Researcher: The target is the ricin B-type lectin domain of Aeromonas salmonicida hemolysin 4: RPVNLQLGGFDNRCLSAGAEHGLSAVTCDETSAAQSFIYDQYGRYVSALDTRRCLDGNNLGQLQSCRLSLGQRWEWKADSDALSNLSAHQLL

The starting antibody Fv is: VH: QVQLVQSGAEVKKPGSSVKVSCKASGYTFTRYGISWVRQAPGQGLEWIGGILPKSGKTNYNAKFQGRVTITVDKSTTTAYMELSSLRSEDTAVYFCARLPPGLLSLLLDVWGQGTTVTVSS VL: DIQMTQSPSSLSASVGDRVTITCKASQSINSWLAWYQQKPGKAPKFLIYAASILQSGVPDRFSGSGSGTDFTLTISSLQPEDFATYFCQQLFNYPITFGQGTKLEIK

Folding the sequences together gives this model.
């Protein structure tokens, strides 16, 4: 089931894929395939726009080819409502 | 729309305590964390600590551990930071700032206007 | 703790100049970095997150680059409203840490 990935800010911005798989923050639009991501069985956020491309914590500026790596594995942390990248950060 | 409004300026003597409030509006208070950051005159930014309003979980910068208490009141959507045993080097502007849910949970996406705390004899 | 080191600490420039501010992390933080702008007497506001993604409403003369430990903020053609102090912040781990700031002044 596709989801938008929220980034914060004044305007409730969401992550959006564009030219050459570049990522930008735009006004959230739940109907936009560019803003739609699918959480797969491997813990990756796969682009609904191009299902060969995944969100990668090692490069948040551009979608990367999907692979099995800690940098592409994400966990939802319900106690903080935060998305944790397994290669990247500790939560509050 | 989304805003954090802080309490007014404070003048305190060494050894006393200060409690600064941060009233949140325009968003679902329990969906976002709150951090406190201070800035001494002419200097950079220093993280004091933060709280997750939903759970009440706190995390404090070790520098302030034992002197700082951060709390929330969910019914008034207000966060508080209390700093005790004040010293002259605690003179600073104290900011509250919001931590978004989701991907970038350390980002300080919305800031309060700041509260000037002056510690002098 | 992750130390963030900015350079220069201050910088004088003229309207129209290209300005570059650098930020170095004491360990790899991948692309987990934000830049903030702070004008005198005001709270900081973020400009760039994830090293290179601009916040809505930020002019495209601002850009960020870098990965790992070394990051840059560039203003391609300085405008009068850009005089401010700029801070980097790592978004990688607690505790939250900032660079010490770069004050950008008009020549």
């Amino acid at each position: 089931r596709p989801v938008n990935l929220q980034l914060g800010g004044f305007d409730n911005r969401c992550l959006s894929a564009g030219a050459e798989h570049g990522l930008s923050a735009v006004t959230c639009d739940e109907t936009s395939a560019a803003q739609s991501f699918i959480y797969d069985q491997y813990g990756r956020y796969v682009s609904a726009l191009d299902t060969r491309r995944c969100l990668d914590g090692n490069n948040l500026g551009q979608l990367q080819s999907c692979r099995l790596s800690l940098g592409q594995r994400w966990e939802w942390k319900a106690d903080s409502d935060a998305l944790s990248n397994l290669s990247a950060h500790q939560l509050l | 729309q989304v805003q954090l409004v802080q309490s007014g300026a404070e003048v305190k003597k060494p050894g006393s305590s200060v409690k600064v409030s941060c009233k949140a509006s325009g968003y679902t208070f329990t969906r976002y964390g709150i951090s406190w950051v201070r800035q001494a005159p002419g200097q950079g930014l220093e993280w004091i600590g933060g709280i997750l309003p939903k759970s009440g979980k706190t995390n404090y910068n070790a520098k302030f551990q034992g002197r700082v208490t951060i709390t929330v009141d969910k019914s008034t959507t207000t966060a508080y930071m209390e700093l005790s045993s004040l010293r002259s080097e605690d003179t600073a502007v104290y900011f509250c700032a919001r931590l978004p849910p989701g991907l970038l949970s350390l980002l300080l996406d919305v800031w309060g206007q700041g509260t000037t705390v002056t510690v002098s004899s | 703790d992750i130390q963030m080191t900015q350079s220069p600490s201050s910088l004088s420039a003229s309207v129209g100049d290209r300005v570059t501010i650098t930020c170095k992390a004491s360990q790899s933080i991948n692309s987990w970095l934000a830049w903030y702008q702070q004008k005198p007497g005001k709270a900081p506001k973020f400009l760039i997150y994830a090293a290179s993604i601009l916040q809505s409403g930020v002019p495209d003369r601002f850009s960020g680059s870098g990965s790992g430990t070394d990051f840059t903020l560039t203003i391609s053609s300085l405008q009068p409203e850009d005089f401010a102090t700029y801070f980097c912040q790592q978004l990688f781990n607690y505790p939250i840490t900032f660079g010490q700031g770069t004050k950008l002044e008009i020549k």

How does it sit?

Modeller: Every structure and outcome here is computed, not measured. With each chain numbered sequentially, VH G102 in CDR-H3 pairs with the backbone of target D81 and L83, while VH L103 and L104 rest against target L7. CDR-H2 reaches target D79, and VL W32 lies against target L60 and W74.

Researcher: The first round pairs VH D109→N with VL I53→W. The aspartate hydrogen-bonds to target G9's backbone; the isoleucine grazes target L23, A25 and L60. Is this predicted to strengthen or weaken binding?

Modeller: Predicted to weaken it. The variant has no reliable placement, so contacts cannot explain why.

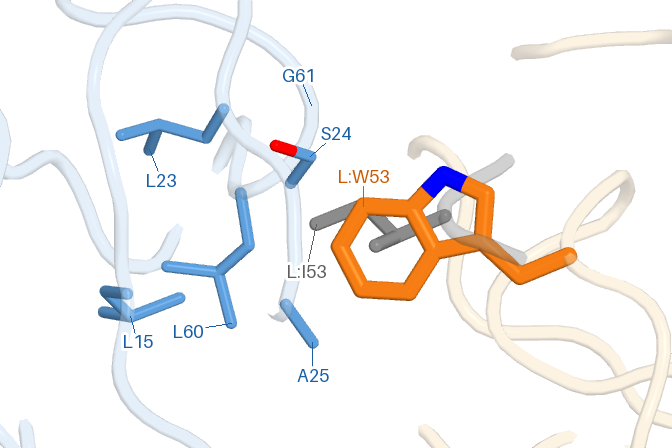
VL I53→W near target L23, A25 and L60, with the old side chain gray, the new orange and target residues blue. Here and below, any dashes link polar atoms that lie close in one sampled model; the text goes by what most predictions agree on, which may be fewer bonds.

Researcher: VH Y32→H, VH K54→R and VL W32→Y change light contacts with target N12 and D81, plus the tryptophan's packing and hydrogen bond to target G57's backbone. Would they hurt the grip?

Modeller: Yes, predicted binding weakens, and the pose is uncertain.

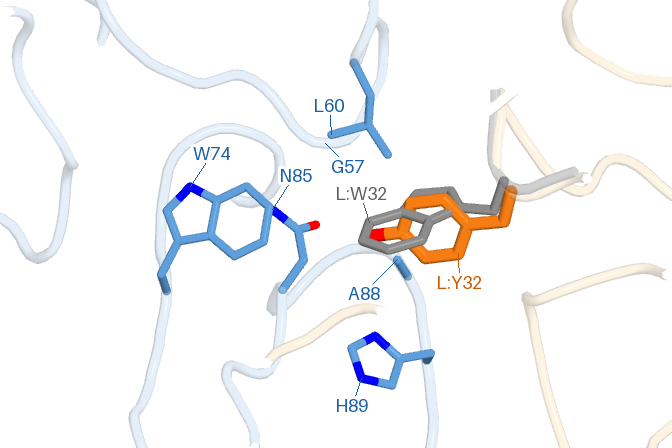
VL W32→Y overlaid on the earlier pose, near target G57, L60 and W74.

Researcher: True or false: VH Y32→H and VL W32→Y alone would favor binding over the starting design.

Modeller: False; they are predicted to disfavor it, again without a settled pose. The loss therefore doesn't require the arginine.

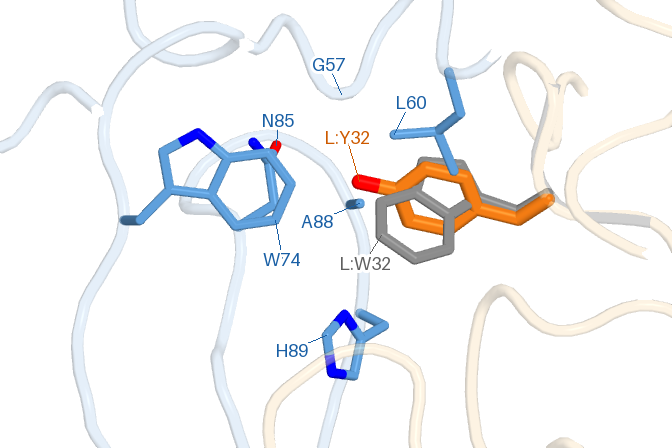
VL W32→Y on the earlier pose, beside target W74, N85 and A88.

Researcher: Before I order VH L52→Q, VH K57→T and VL F92→S, do they hurt binding? The leucine contacts target S80 and L92, the lysine salt-bridges target D79, and the phenylalanine meets target A88.

Modeller: Yes, predicted binding suffers. No clear pose emerges, but giving up both nonpolar surface and a charge pair is a plausible cause.

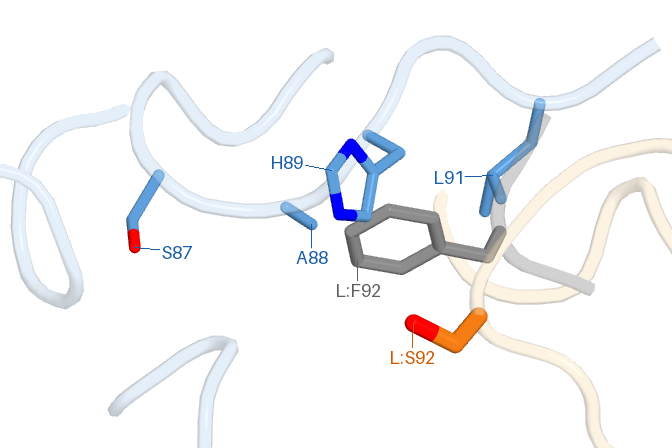
VL F92→S near target S87, A88 and H89.

Researcher: Take VH L103→R, VH S105→L and VL W32→T. The leucine and tryptophan both touch target W74; the serine skims target A82, H89 and L91. Stronger or weaker?

Modeller: Predicted weaker, with no dependable placement. Charge or lost bulk may suit this hydrophobic patch poorly. The start remains the best design so far.

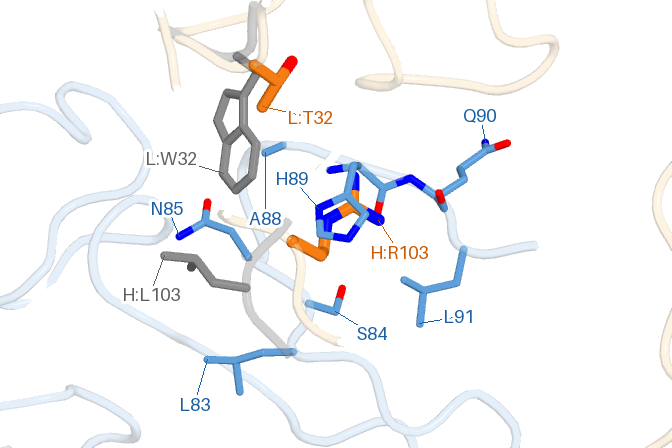
VH L103→R and VL W32→T on the earlier pose, near target L83, N85 and H89.

Researcher: Would VH K54→R with VH L104→F hurt the grip? The lysine only brushes target D81, and the leucine contacts target L7.

Modeller: No, predicted binding improves greatly, and both carry forward. VH R54 salt-bridges target D81, touches D79 and hydrogen-bonds to A78's backbone. VH F104 contacts target L7 and L60 and forms a backbone hydrogen bond with L7. Arginine's reach probably suits the acidic loop, and the ring the hydrophobic patch, though their contributions cannot be separated.

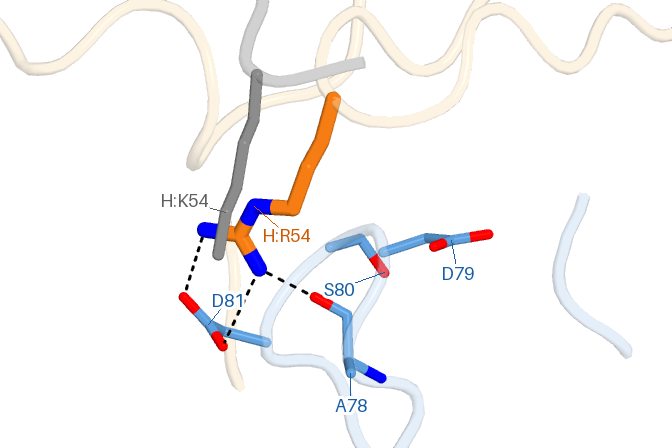
VH K54→R near target A78, D79 and D81.

Researcher: VH F104→A, VL W32→Y and VL L91→A replace two rings touching target L60 and a leucine grazing target H89. True or false: they favor binding over the best design so far.

Modeller: False; predicted binding falls sharply. The pose is unresolved, but reduced hydrophobic coverage could be responsible.

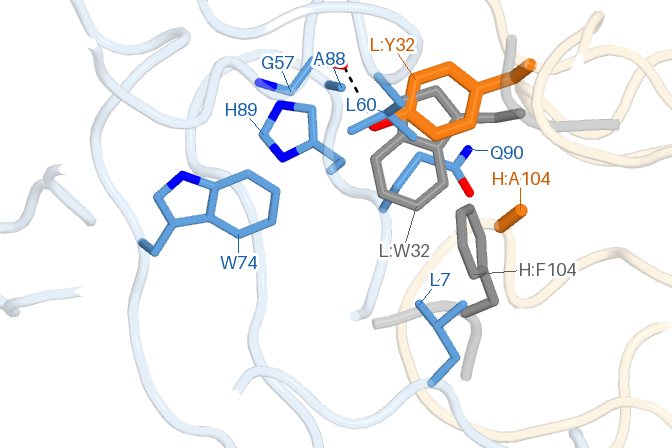
VL W32→Y and VH F104→A near target L7, L60 and W74.

Researcher: Before I order VL Y49→E and VL I53→W, do they hurt binding? The old residues contact target L7 and A25, respectively.

Modeller: Yes, predicted binding suffers badly, with no trustworthy pose. A carboxylate beside target L7 may be costly.

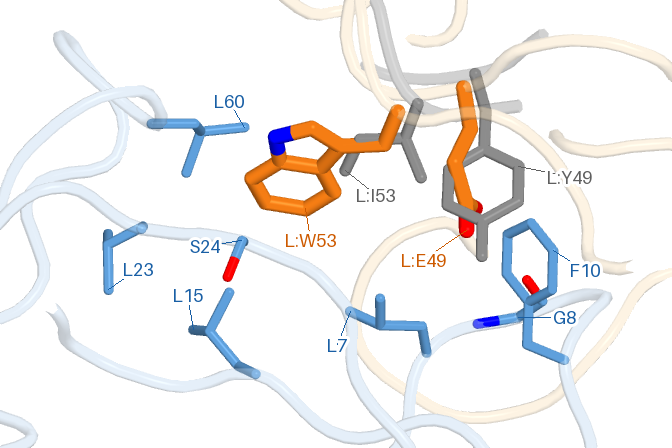
VL I53→W and Y49→E near target L7, L15 and L23.

Researcher: Is VL W32→Y with VL Q55→E predicted to strengthen or weaken binding? The tryptophan hydrogen-bonds to target G57; the glutamine lies against target F10 and D11.

Modeller: Predicted to weaken it greatly. The placement is too uncertain to show why.

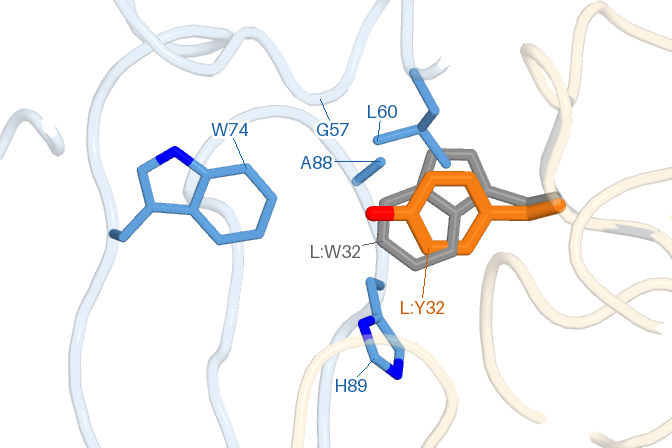
VL W32→Y superimposed on the earlier pose, near target G57, W74 and H89.

Researcher: Would VH S105→P, VL I53→W and VL Q55→E hurt the grip? The serine skims target A82, L83 and H89, the isoleucine meets target A25, and the glutamine meets target F10 and D11.

Modeller: No, predicted binding improves, and all three are kept. VH P105 rests on target A82, VL W53 spans target L7, L15 and L23, and VL E55 hydrogen-bonds to target F10's backbone. Proline may steady CDR-H3 while tryptophan covers the leucines. Both VL substitutions also appear in losing rounds, so their companions evidently matter.

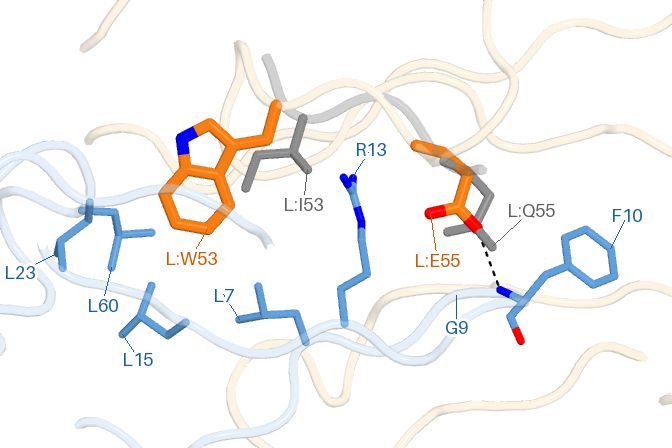
VL I53→W and Q55→E near target L7, F10, L15 and L23.

Researcher: VH K57 salt-bridges target D79, VL N30 touches target N58, and VL S56 hydrogen-bonds to target D11. True or false: VH K57→Y, VL N30→L and VL S56→K would favor binding.

Modeller: False; they are predicted to disfavor it strongly. Without a credible pose, losing the polar bonds to those aspartates is only a possible explanation.

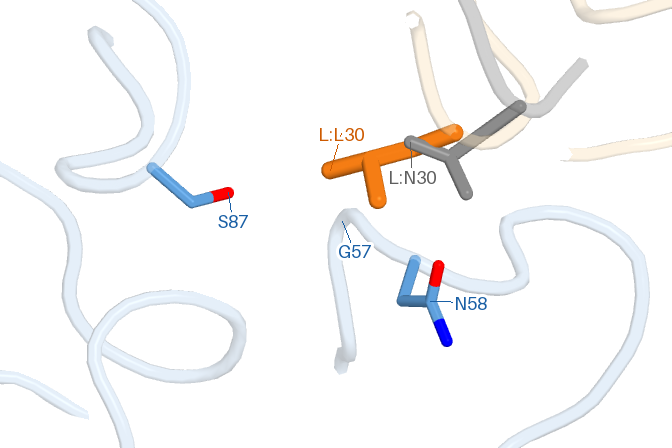
VL N30→L near target G57, N58 and S87.

Researcher: Before I order VH S55→R, L103→E and L106→A, do they hurt binding? VH S55 hydrogen-bonds to target D79, VH L103 nestles against target L7, L15 and W74, and VH L106 has no consistent partner.

Modeller: Yes, predicted binding suffers heavily, and no firm pose results. Burying glutamate among nonpolar residues is a likely penalty.

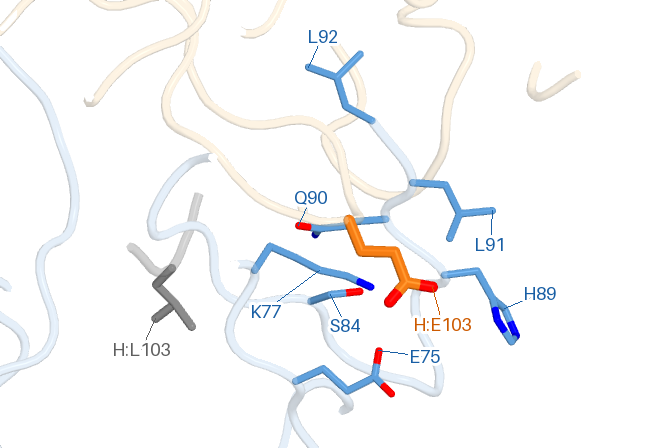
VH L103→E on the earlier pose, with target E75, K77 and S84.

Researcher: Consider VH R31→N, L52→I and L103→F. The arginine bonds to target Q6 and D81, VH L52 touches target S80 and L92, and VH L103 occupies the hydrophobic patch and pairs with target Q6's backbone. Stronger or weaker?

Modeller: Predicted far weaker. VH F103 reaches target L7, L55, L60, W74 and L83 but lacks the backbone bond. VH N31 disengages, and VH I52 retains only target S80. Hydrogen bonds to target A78 and D79 also disappear, so polar losses may outweigh the added packing.

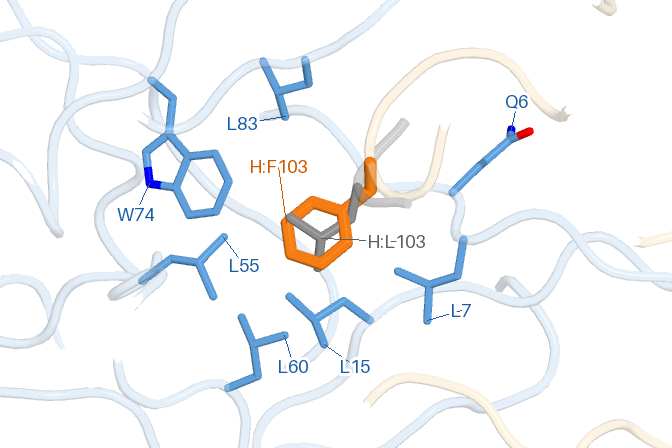
VH L103→F among target L7, L55, W74 and L83.

Researcher: Would VH S55→K, VL W32→Y and VL F92→Y hurt the grip? The serine bonds to target D79, the tryptophan engages target G57, L60 and W74, and the phenylalanine touches target A88.

Modeller: Yes, predicted binding weakens greatly. VH K55 salt-bridges target D79, but VH K57 loses that bridge. VL Y92 adds a hydrogen bond to target S87's backbone, while VL Y32 touches target L60 and A88, leaving G57 and W74. The new bonds apparently fail to repay those losses.

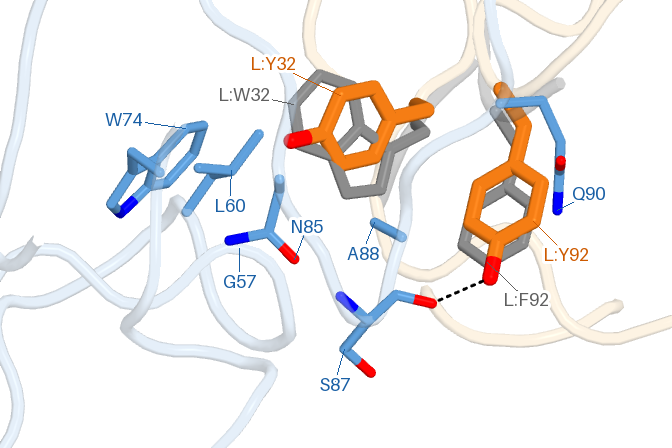
VL W32→Y and F92→Y near target L60, W74, S87 and A88.

Researcher: VH G102 pairs with the backbone of target D81 and L83; VL Y49 leans on target L7. True or false: VH G102→E with VL Y49→Q would favor binding.

Modeller: False; predicted binding drops steeply. VH E102 keeps the pairing, touches target W76 and bonds to target Q6's backbone, which VH L103 releases. VL Q49 trades target L7 for a hydrogen bond to G8's backbone. Added charge near target D81, or lost aromatic packing, may be the cost.

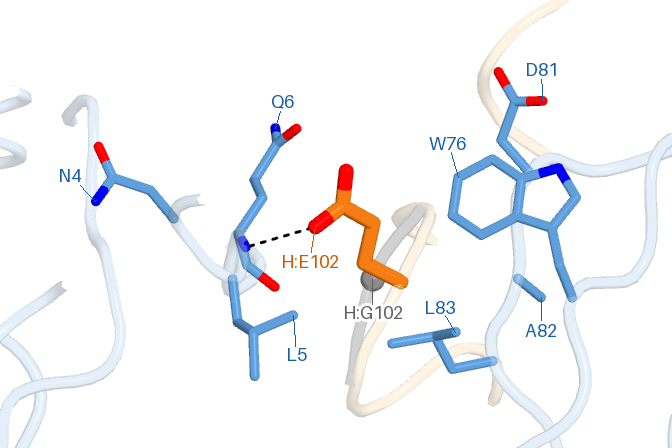
VH G102→E near target Q6, W76, D81 and L83.

Researcher: Which design is best overall?

Modeller: The one carrying VH K54→R, L104→F and S105→P with VL I53→W and Q55→E, predicted to bind far better than the start: VH: QVQLVQSGAEVKKPGSSVKVSCKASGYTFTRYGISWVRQAPGQGLEWIGGILPRSGKTNYNAKFQGRVTITVDKSTTTAYMELSSLRSEDTAVYFCARLPPGLFPLLLDVWGQGTTVTVSS VL: DIQMTQSPSSLSASVGDRVTITCKASQSINSWLAWYQQKPGKAPKFLIYAASWLESGVPDRFSGSGSGTDFTLTISSLQPEDFATYFCQQLFNYPITFGQGTKLEIK

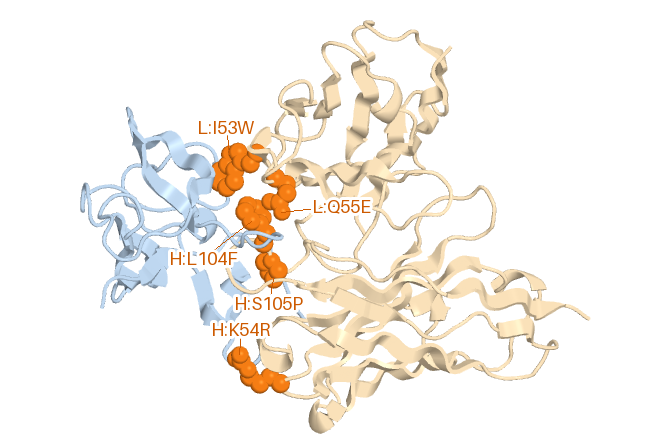
The whole final complex, with the target pale blue, the binder pale orange and side chains differing from the start as orange spheres.

Researcher: What does this target want from a binder?

Modeller: The predictions favor nonpolar coverage of target L7, L15, L23, L60 and W74, using leucine at VH 103 and aromatics at VH 104 and VL 32, 49 and 53. Glycine at VH 102 supplies backbone pairing, with proline nearby at VH 105. Target D79 and D81 suit basic VH R31, R54 and K57 alongside small, polar S55. The target's G9 to D11 loop takes hydrogen bonds from VH D109, VL E55 and VL S56.

Because substitutions come in groups, individual preferences remain inferences. Still, the predictions argue against putting charge in the hydrophobic patch, shrinking VL W32, or sacrificing established polar bonds for new contacts.